# Minibinder variants against archease

Archease is a small protein that assists the RNA ligase RtcB. Its modelled binding site combined a helical surface, both acidic and hydrophobic, with neighbouring loops and strands. The binder was a helical minibinder of 70 residues.

Target sequence: MNCVIPARKTAFGSKKILPQNSPNKRFPRTSPQAGLNTPGRTIEGYRFLEHTSDAHIEAWGPTLEGAFAHAAEGFYETMLNVRSVEPKNMDRLRVEGHDEKELLYDWLEALLLKFDIDRMVYSVFDITRISKESQPMKLEAKVRGEKYDRQKHGAKAEIKGVTYHEMQIERQRDSVTVRFILDL

Starting binder: MSKAEQTAKTIARIAELSEKLAELGQEYYELVRNGTSKADLERIPEVEHNMKHLADAIAYNVAKLKRQLE

Backbone model:
Amino acid sequence: MNCVIPARKTAFGSKKILPQNSPNKRFPRTSPQAGLNTPGRTIEGYRFLEHTSDAHIEAWGPTLEGAFAHAAEGFYETMLNVRSVEPKNMDRLRVEGHDEKELLYDWLEALLLKFDIDRMVYSVFDITRISKESQPMKLEAKVRGEKYDRQKHGAKAEIKGVTYHEMQIERQRDSVTVRFILDL
Amino acid sequence: MSKAEQTAKTIARIAELSEKLAELGQEYYELVRNGTSKADLERIPEVEHNMKHLADAIAYNVAKLKRQLE
């Protein structure tokens, strides 16, 4: 129903497989089902956009918090089978940013660091607060997941970093959409 | 965020990744020297892969730091 990213080939003859995801699919723990609010997609979710070598992700929902939660789902779908991640352990994450783009950047960077250092992966993202009253803005979240297990979760692409390149946050009357690129 | 704040965060990230790489290096040494179990032998390629991943992450962040300082 929604966009699916085909497997990506590398110059050395091995196929670098990017996750395929229709923008119609949501995880029950973080993505309640809703009617469409834009042509051709659900009221919230994420999808992969076409890109030659990196992961280009679009995520959306009724709120900034929801869009950021789906951005995290897309982040993990890039590297593994996010549906295979059991929400066993809860971690609290706090990040700051001087504007919404910086907040998105630091949100995804915090997830990347938890993977790089602690080998933690997550499937449930409860962003409990985005504080706009303070400078810098603050984001607080409870995330649930488990230690990464290559056989259980799979191994798709390796994420080198989050970029500001072509990062977008768009507001419309009933939705927030974010777009970002992950360097692979 | 100020330039000083950005660079401090990137430097801290490099330090954290480097500490983990050193930890894995010590584990790799122990596995190669003393590992005999099936679990030890299966762990070796996993540690090698993770060390390479961390080295790449460090290099990426060093490049980011250089751009932040320009």

All structures and binding effects described here were computed, and none was measured.

At the start, the binder's first helix lay along the target's helical surface, with binder Lys9 and Arg13 forming salt bridges to target Asp106 and Glu109, respectively. The second helix reached target Asp116, Arg119, Glu158 and the strands around Gly161. Each mutant was made from, and compared with, the best design so far, called the template.

1. Y60R replaced a tyrosine in the binder's second helix that rested against target Lys160, Gly161 and Asp183 and hydrogen-bonded to Asp183. Predicted binding by this mutant trailed that of the template, so Tyr60 stayed. The arginine still touched target Lys160 and formed salt bridges with Asp116 and Glu158, but it left Gly161 and Asp183. The new charge pairs apparently did not make up for a flat ring that could lie over a glycine and offer its hydroxyl to a nearby carboxylate.

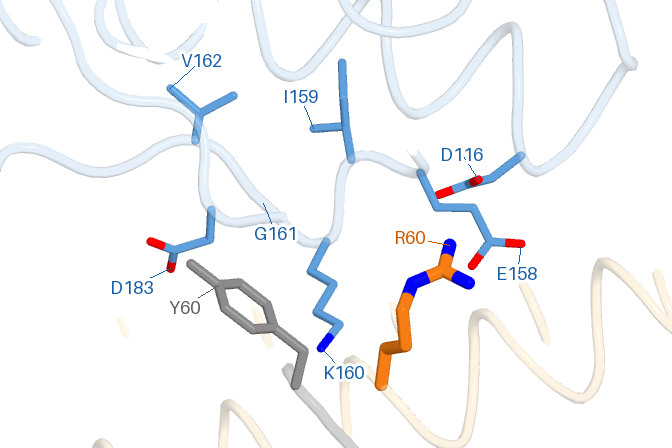
Y60R, with the old side chain in gray, the new one in orange and target residues in blue, including Asp116, Glu158, Lys160, Gly161 and Asp183. These views use one predicted model apiece and draw its polar contacts as dashes; a bond that most other predictions lack is treated as absent in the text.

2. G35A added a methyl group to a binder loop residue that had no lasting contact with the target. With this change, binding was predicted to be comparable, and the template was kept. The binder's position on the target shifted, but the alanine made no lasting contact either, which probably explains the neutral result.

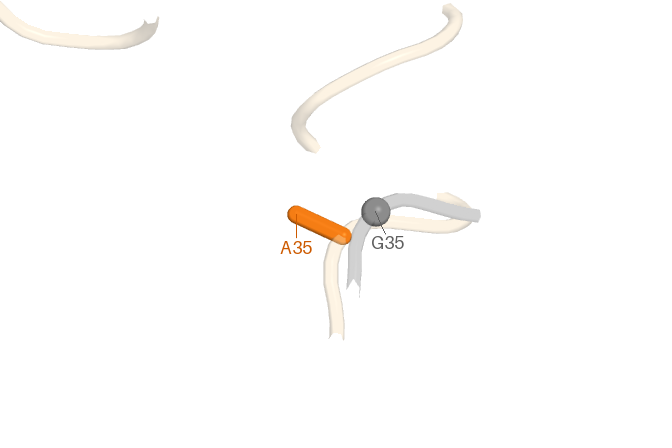
G35A, with the old binder superimposed on the new pose and no target residue near enough to draw.

3. L17Y changed a leucine in the binder's first helix that leaned on target Asp116. After L17Y, the predicted affinity was higher, and this mutant became the template. The tyrosine lay against target Leu113, Asp116 and Ile117 and hydrogen-bonded to Asp116. A ring with a polar tip plausibly suited this mixed patch, at least with the rest of the interface as it then stood.

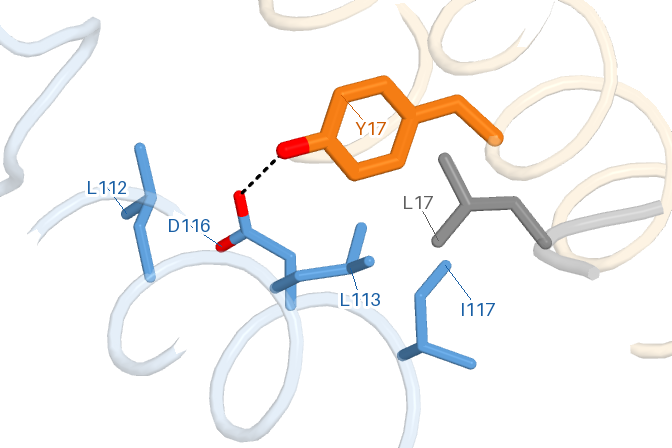
L17Y beside target Leu112, Leu113, Asp116 and Ile117.

4. N50H replaced an asparagine in the second helix that hydrogen-bonded to target Arg119. Modelled binding surpassed that of the template, and His50 was carried forward. The histidine lay against Arg119 and hydrogen-bonded to the backbone of target Asp116. The binder also shifted: its His49 lost a hydrogen bond to target Glu158, its Lys64 lost a salt bridge to target Glu109, and its Asp56 came near the like charge of Glu158. The ring's fit and backbone bond may have outweighed these costs.

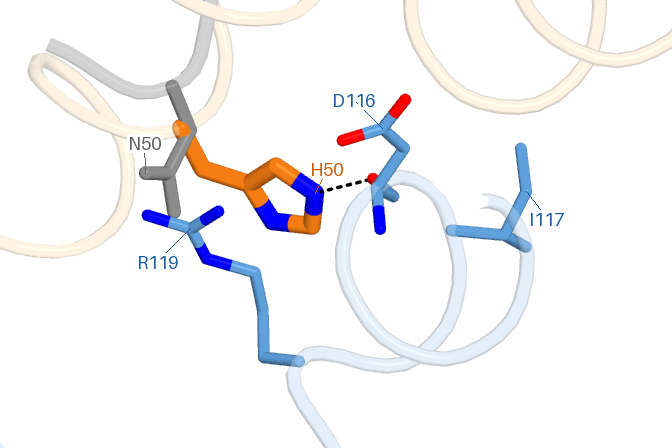
N50H beside target Asp116, Ile117 and Arg119.

5. H49E changed the neighbouring binder histidine, which now only grazed target Arg119, Arg150 and Glu158. With H49E in place, binding was expected to be better, and the mutant became the template. The glutamate formed a salt bridge with Arg119, while binder Leu54 lost contact with target Asp116. The likely gain was the exchange of a marginal contact for a complementary charge pair.

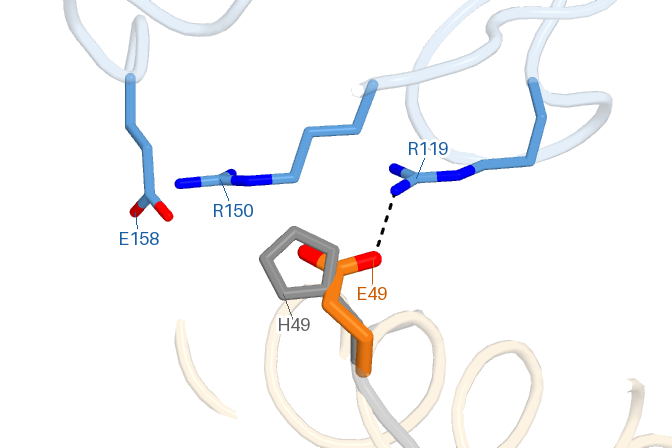
H49E beside target Arg119, Arg150 and Glu158.

6. Y17L put leucine back in place of the binder tyrosine that covered target Leu113, Asp116 and Ile117 and hydrogen-bonded to Asp116. After Y17L, the computed affinity was about the same, and the template kept Tyr17. The leucine touched only Asp116, as it had originally. Tyrosine may have mattered less once binder positions 49 and 50 had changed, but the contacts did not explain the difference from mutant 3.

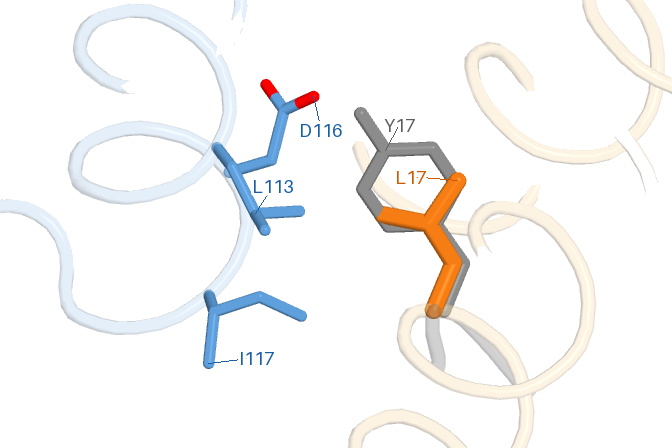
Y17L beside target Leu113, Asp116 and Ile117.

7. E16I replaced a glutamate in the binder's first helix that lightly brushed target Leu113 and Ile117. Predicted binding resembled that of the template, which was retained. The isoleucine settled against Ile117, the binder shifted, and binder Met1 reached target Tyr164. Hydrophobic contact at this edge of the interface seemed to add little.

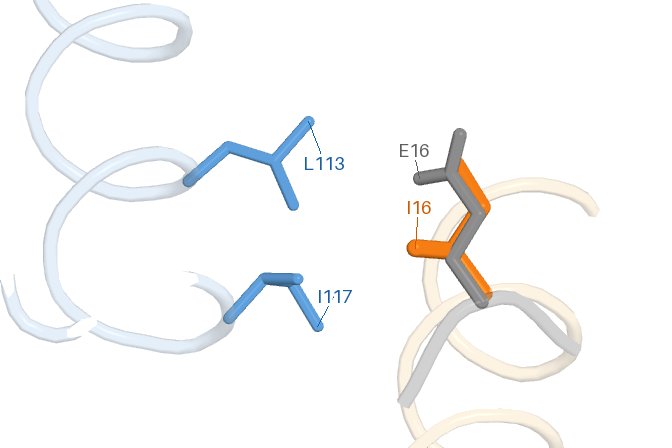
E16I beside target Leu113 and Ile117.

8. E16S put a small, uncharged polar residue in place of the same glutamate at the fringe of target Leu113 and Ile117. With serine there, modelled binding was comparable, and Glu16 stayed. The serine scarcely reached Ile117. Binder Met1 gained contact with target Tyr164, and binder Lys9 paired with target Glu102. However, binder Glu5 also approached that acid, and binder Tyr60 no longer lay against target Asp183. These differences may have been minor or may have cancelled.

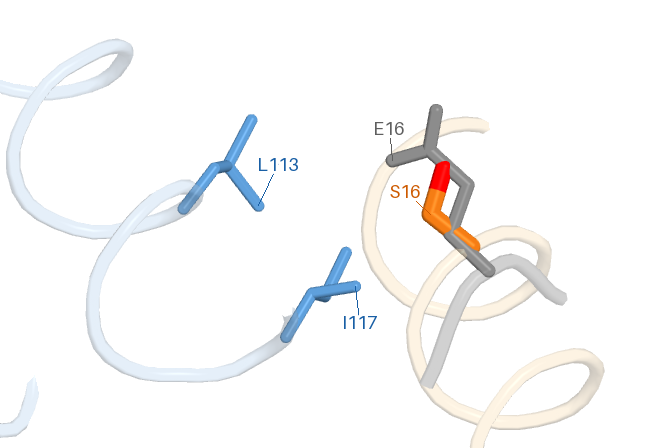
E16S beside target Leu113 and Ile117.

9. M1I changed the binder's first residue, which sat in a loop against target Glu102. After M1I, the predicted affinity was essentially unchanged, and the change was not kept. The isoleucine touched target Glu102 and Tyr164, and binder Lys9 gained a salt bridge with Glu102. Chain ends are often mobile, which could have limited the value of added contacts there.

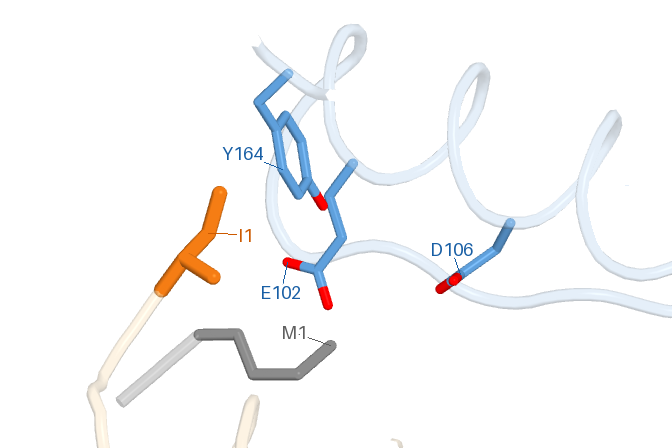
M1I beside target Glu102, Asp106 and Tyr164.

10. K20R exchanged one basic residue for another in the first helix, where the lysine lay against target Ile117. Computed binding was similar to that of the template, so Lys20 remained. The arginine kept that contact and added a hydrogen bond to the backbone of Ile117. Both residues offer a long aliphatic stem and a positive tip, which probably made them interchangeable.

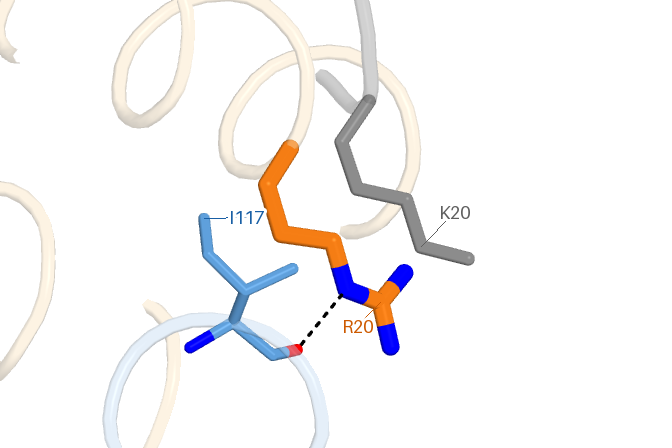
K20R beside target Ile117.

11. E16W placed a large aromatic group where binder Glu16 skimmed target Leu113 and Ile117. With this change, binding was expected to be comparable, and the template stood. The tryptophan rested on Leu113, and binder Met1 gained contacts with target Tyr105 and Tyr164. Meanwhile, binder Tyr60 left target Gly161, binder Lys64 lost its hydrogen bond to Tyr105, and binder Glu5 neared target Glu102. The position seemed to have room for bulk without any net benefit from it.

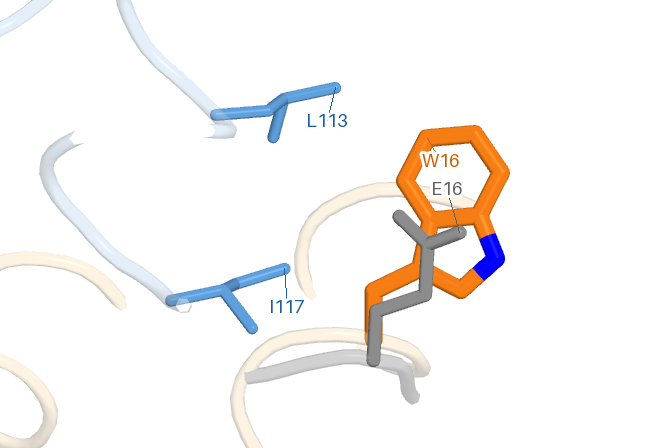
E16W beside target Leu113 and Ile117.

12. E16M substituted a flexible hydrophobic chain for that glutamate, with its slight reach to target Leu113 and Ile117. After E16M, the modelled affinity was about the same, and Glu16 was kept. The methionine contacted both target residues and binder Arg13 lay against target Glu109, although binder Glu5 again approached the like charge of target Glu102. Since acidic, small polar, aliphatic and aromatic residues fared alike, position 16 probably contributed little.

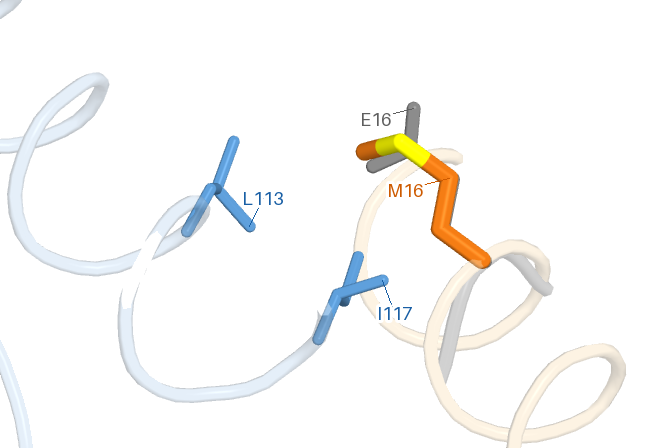
E16M beside target Leu113 and Ile117.

13. H53Y replaced a histidine in the binder's second helix that both touched and hydrogen-bonded to target Asp116. Predicted binding fell behind that of the template, and His53 stayed. The tyrosine lay instead against target Phe115, Arg119 and Glu158, and the binder shifted. The larger ring was probably unable to keep the histidine's bond to Asp116, and its new contacts did not appear to compensate.

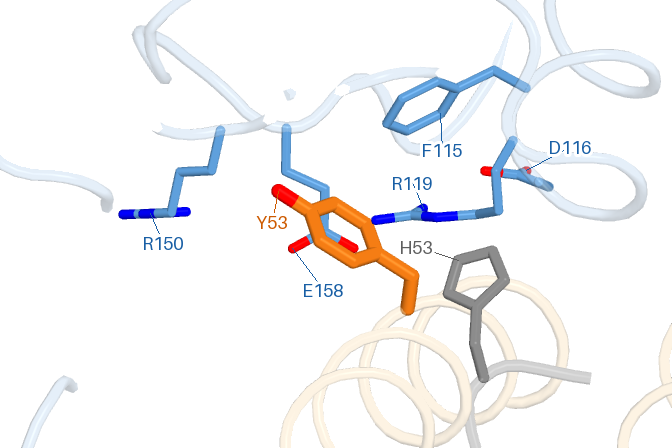
H53Y beside target Phe115, Asp116, Arg119, Arg150 and Glu158.

14. H50Q changed the binder histidine that hydrogen-bonded to the backbone of target Asp116 and leaned on target Arg119. With glutamine there, binding was predicted to be poorer, so His50 was retained. The glutamine still touched Arg119, but the backbone bond was gone and the binder moved. Neither asparagine nor glutamine made that bond, suggesting that the position depended on the geometry of the histidine ring as well as on polarity.

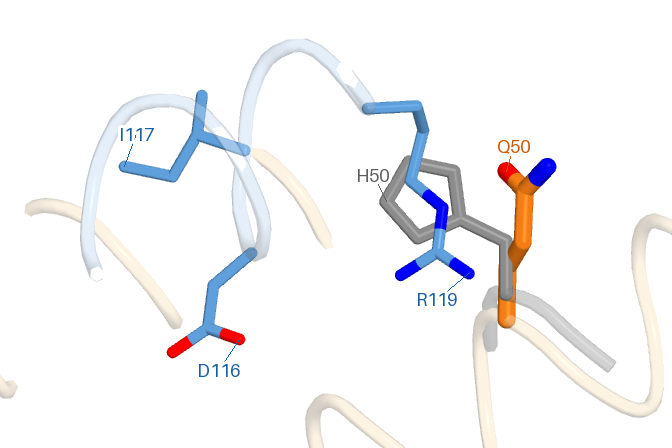
H50Q beside target Asp116, Ile117 and Arg119.

15. K20E reversed the charge of the binder lysine that rested on target Ile117. After K20E, the predicted affinity was far lower, and the template was kept. The mutant could not be placed reliably on the target, so no contacts could be assigned to the glutamate. Repulsion from the nearby target acids Asp116 and Asp118 is a possible reason, consistent with the similar results for lysine and arginine.

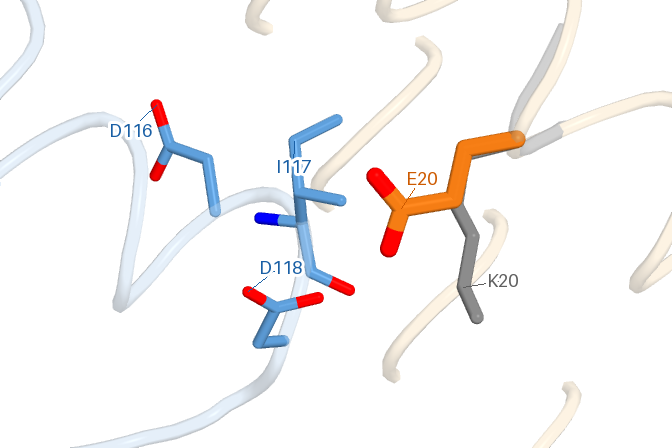
K20E, with the mutant superimposed on the template's pose, beside target Asp116, Ile117 and Asp118.

The best design overall was mutant 5, which carried L17Y+H49E+N50H. Its predicted binding was far better than that of the starting binder, and its interface was modelled with confidence.

Final binder: MSKAEQTAKTIARIAEYSEKLAELGQEYYELVRNGTSKADLERIPEVEEHMKHLADAIAYNVAKLKRQLE

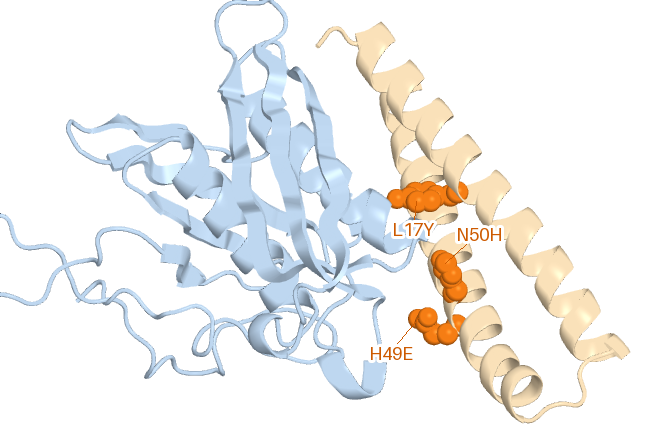
The whole final complex, with the target in pale blue, the binder in pale orange and the side chains of L17Y+H49E+N50H as orange spheres.

The predictions favored a binder whose second helix engaged target Asp116 and Arg119 closely. That meant histidine at binder position 53 to bond with Asp116, histidine at 50 to reach its backbone, and glutamate at 49 to pair with Arg119. Tyrosine was preferred to arginine at binder position 60, over target Lys160, Gly161 and Asp183.

On the first helix, they favored a long, positive side chain at position 20, beside target Ile117. Tyrosine at binder position 17 helped at first, although leucine did about as well in the final background. Binder Lys9 and Arg13 paired with the acids of the target helix, and binder Lys64 bonded to target Tyr105, but none of these was varied. The changes tried at binder positions 1, 16 and 35 made little difference. The predictions weighed against an amide side chain at 50, tyrosine at 53 and, most strongly, glutamate at 20.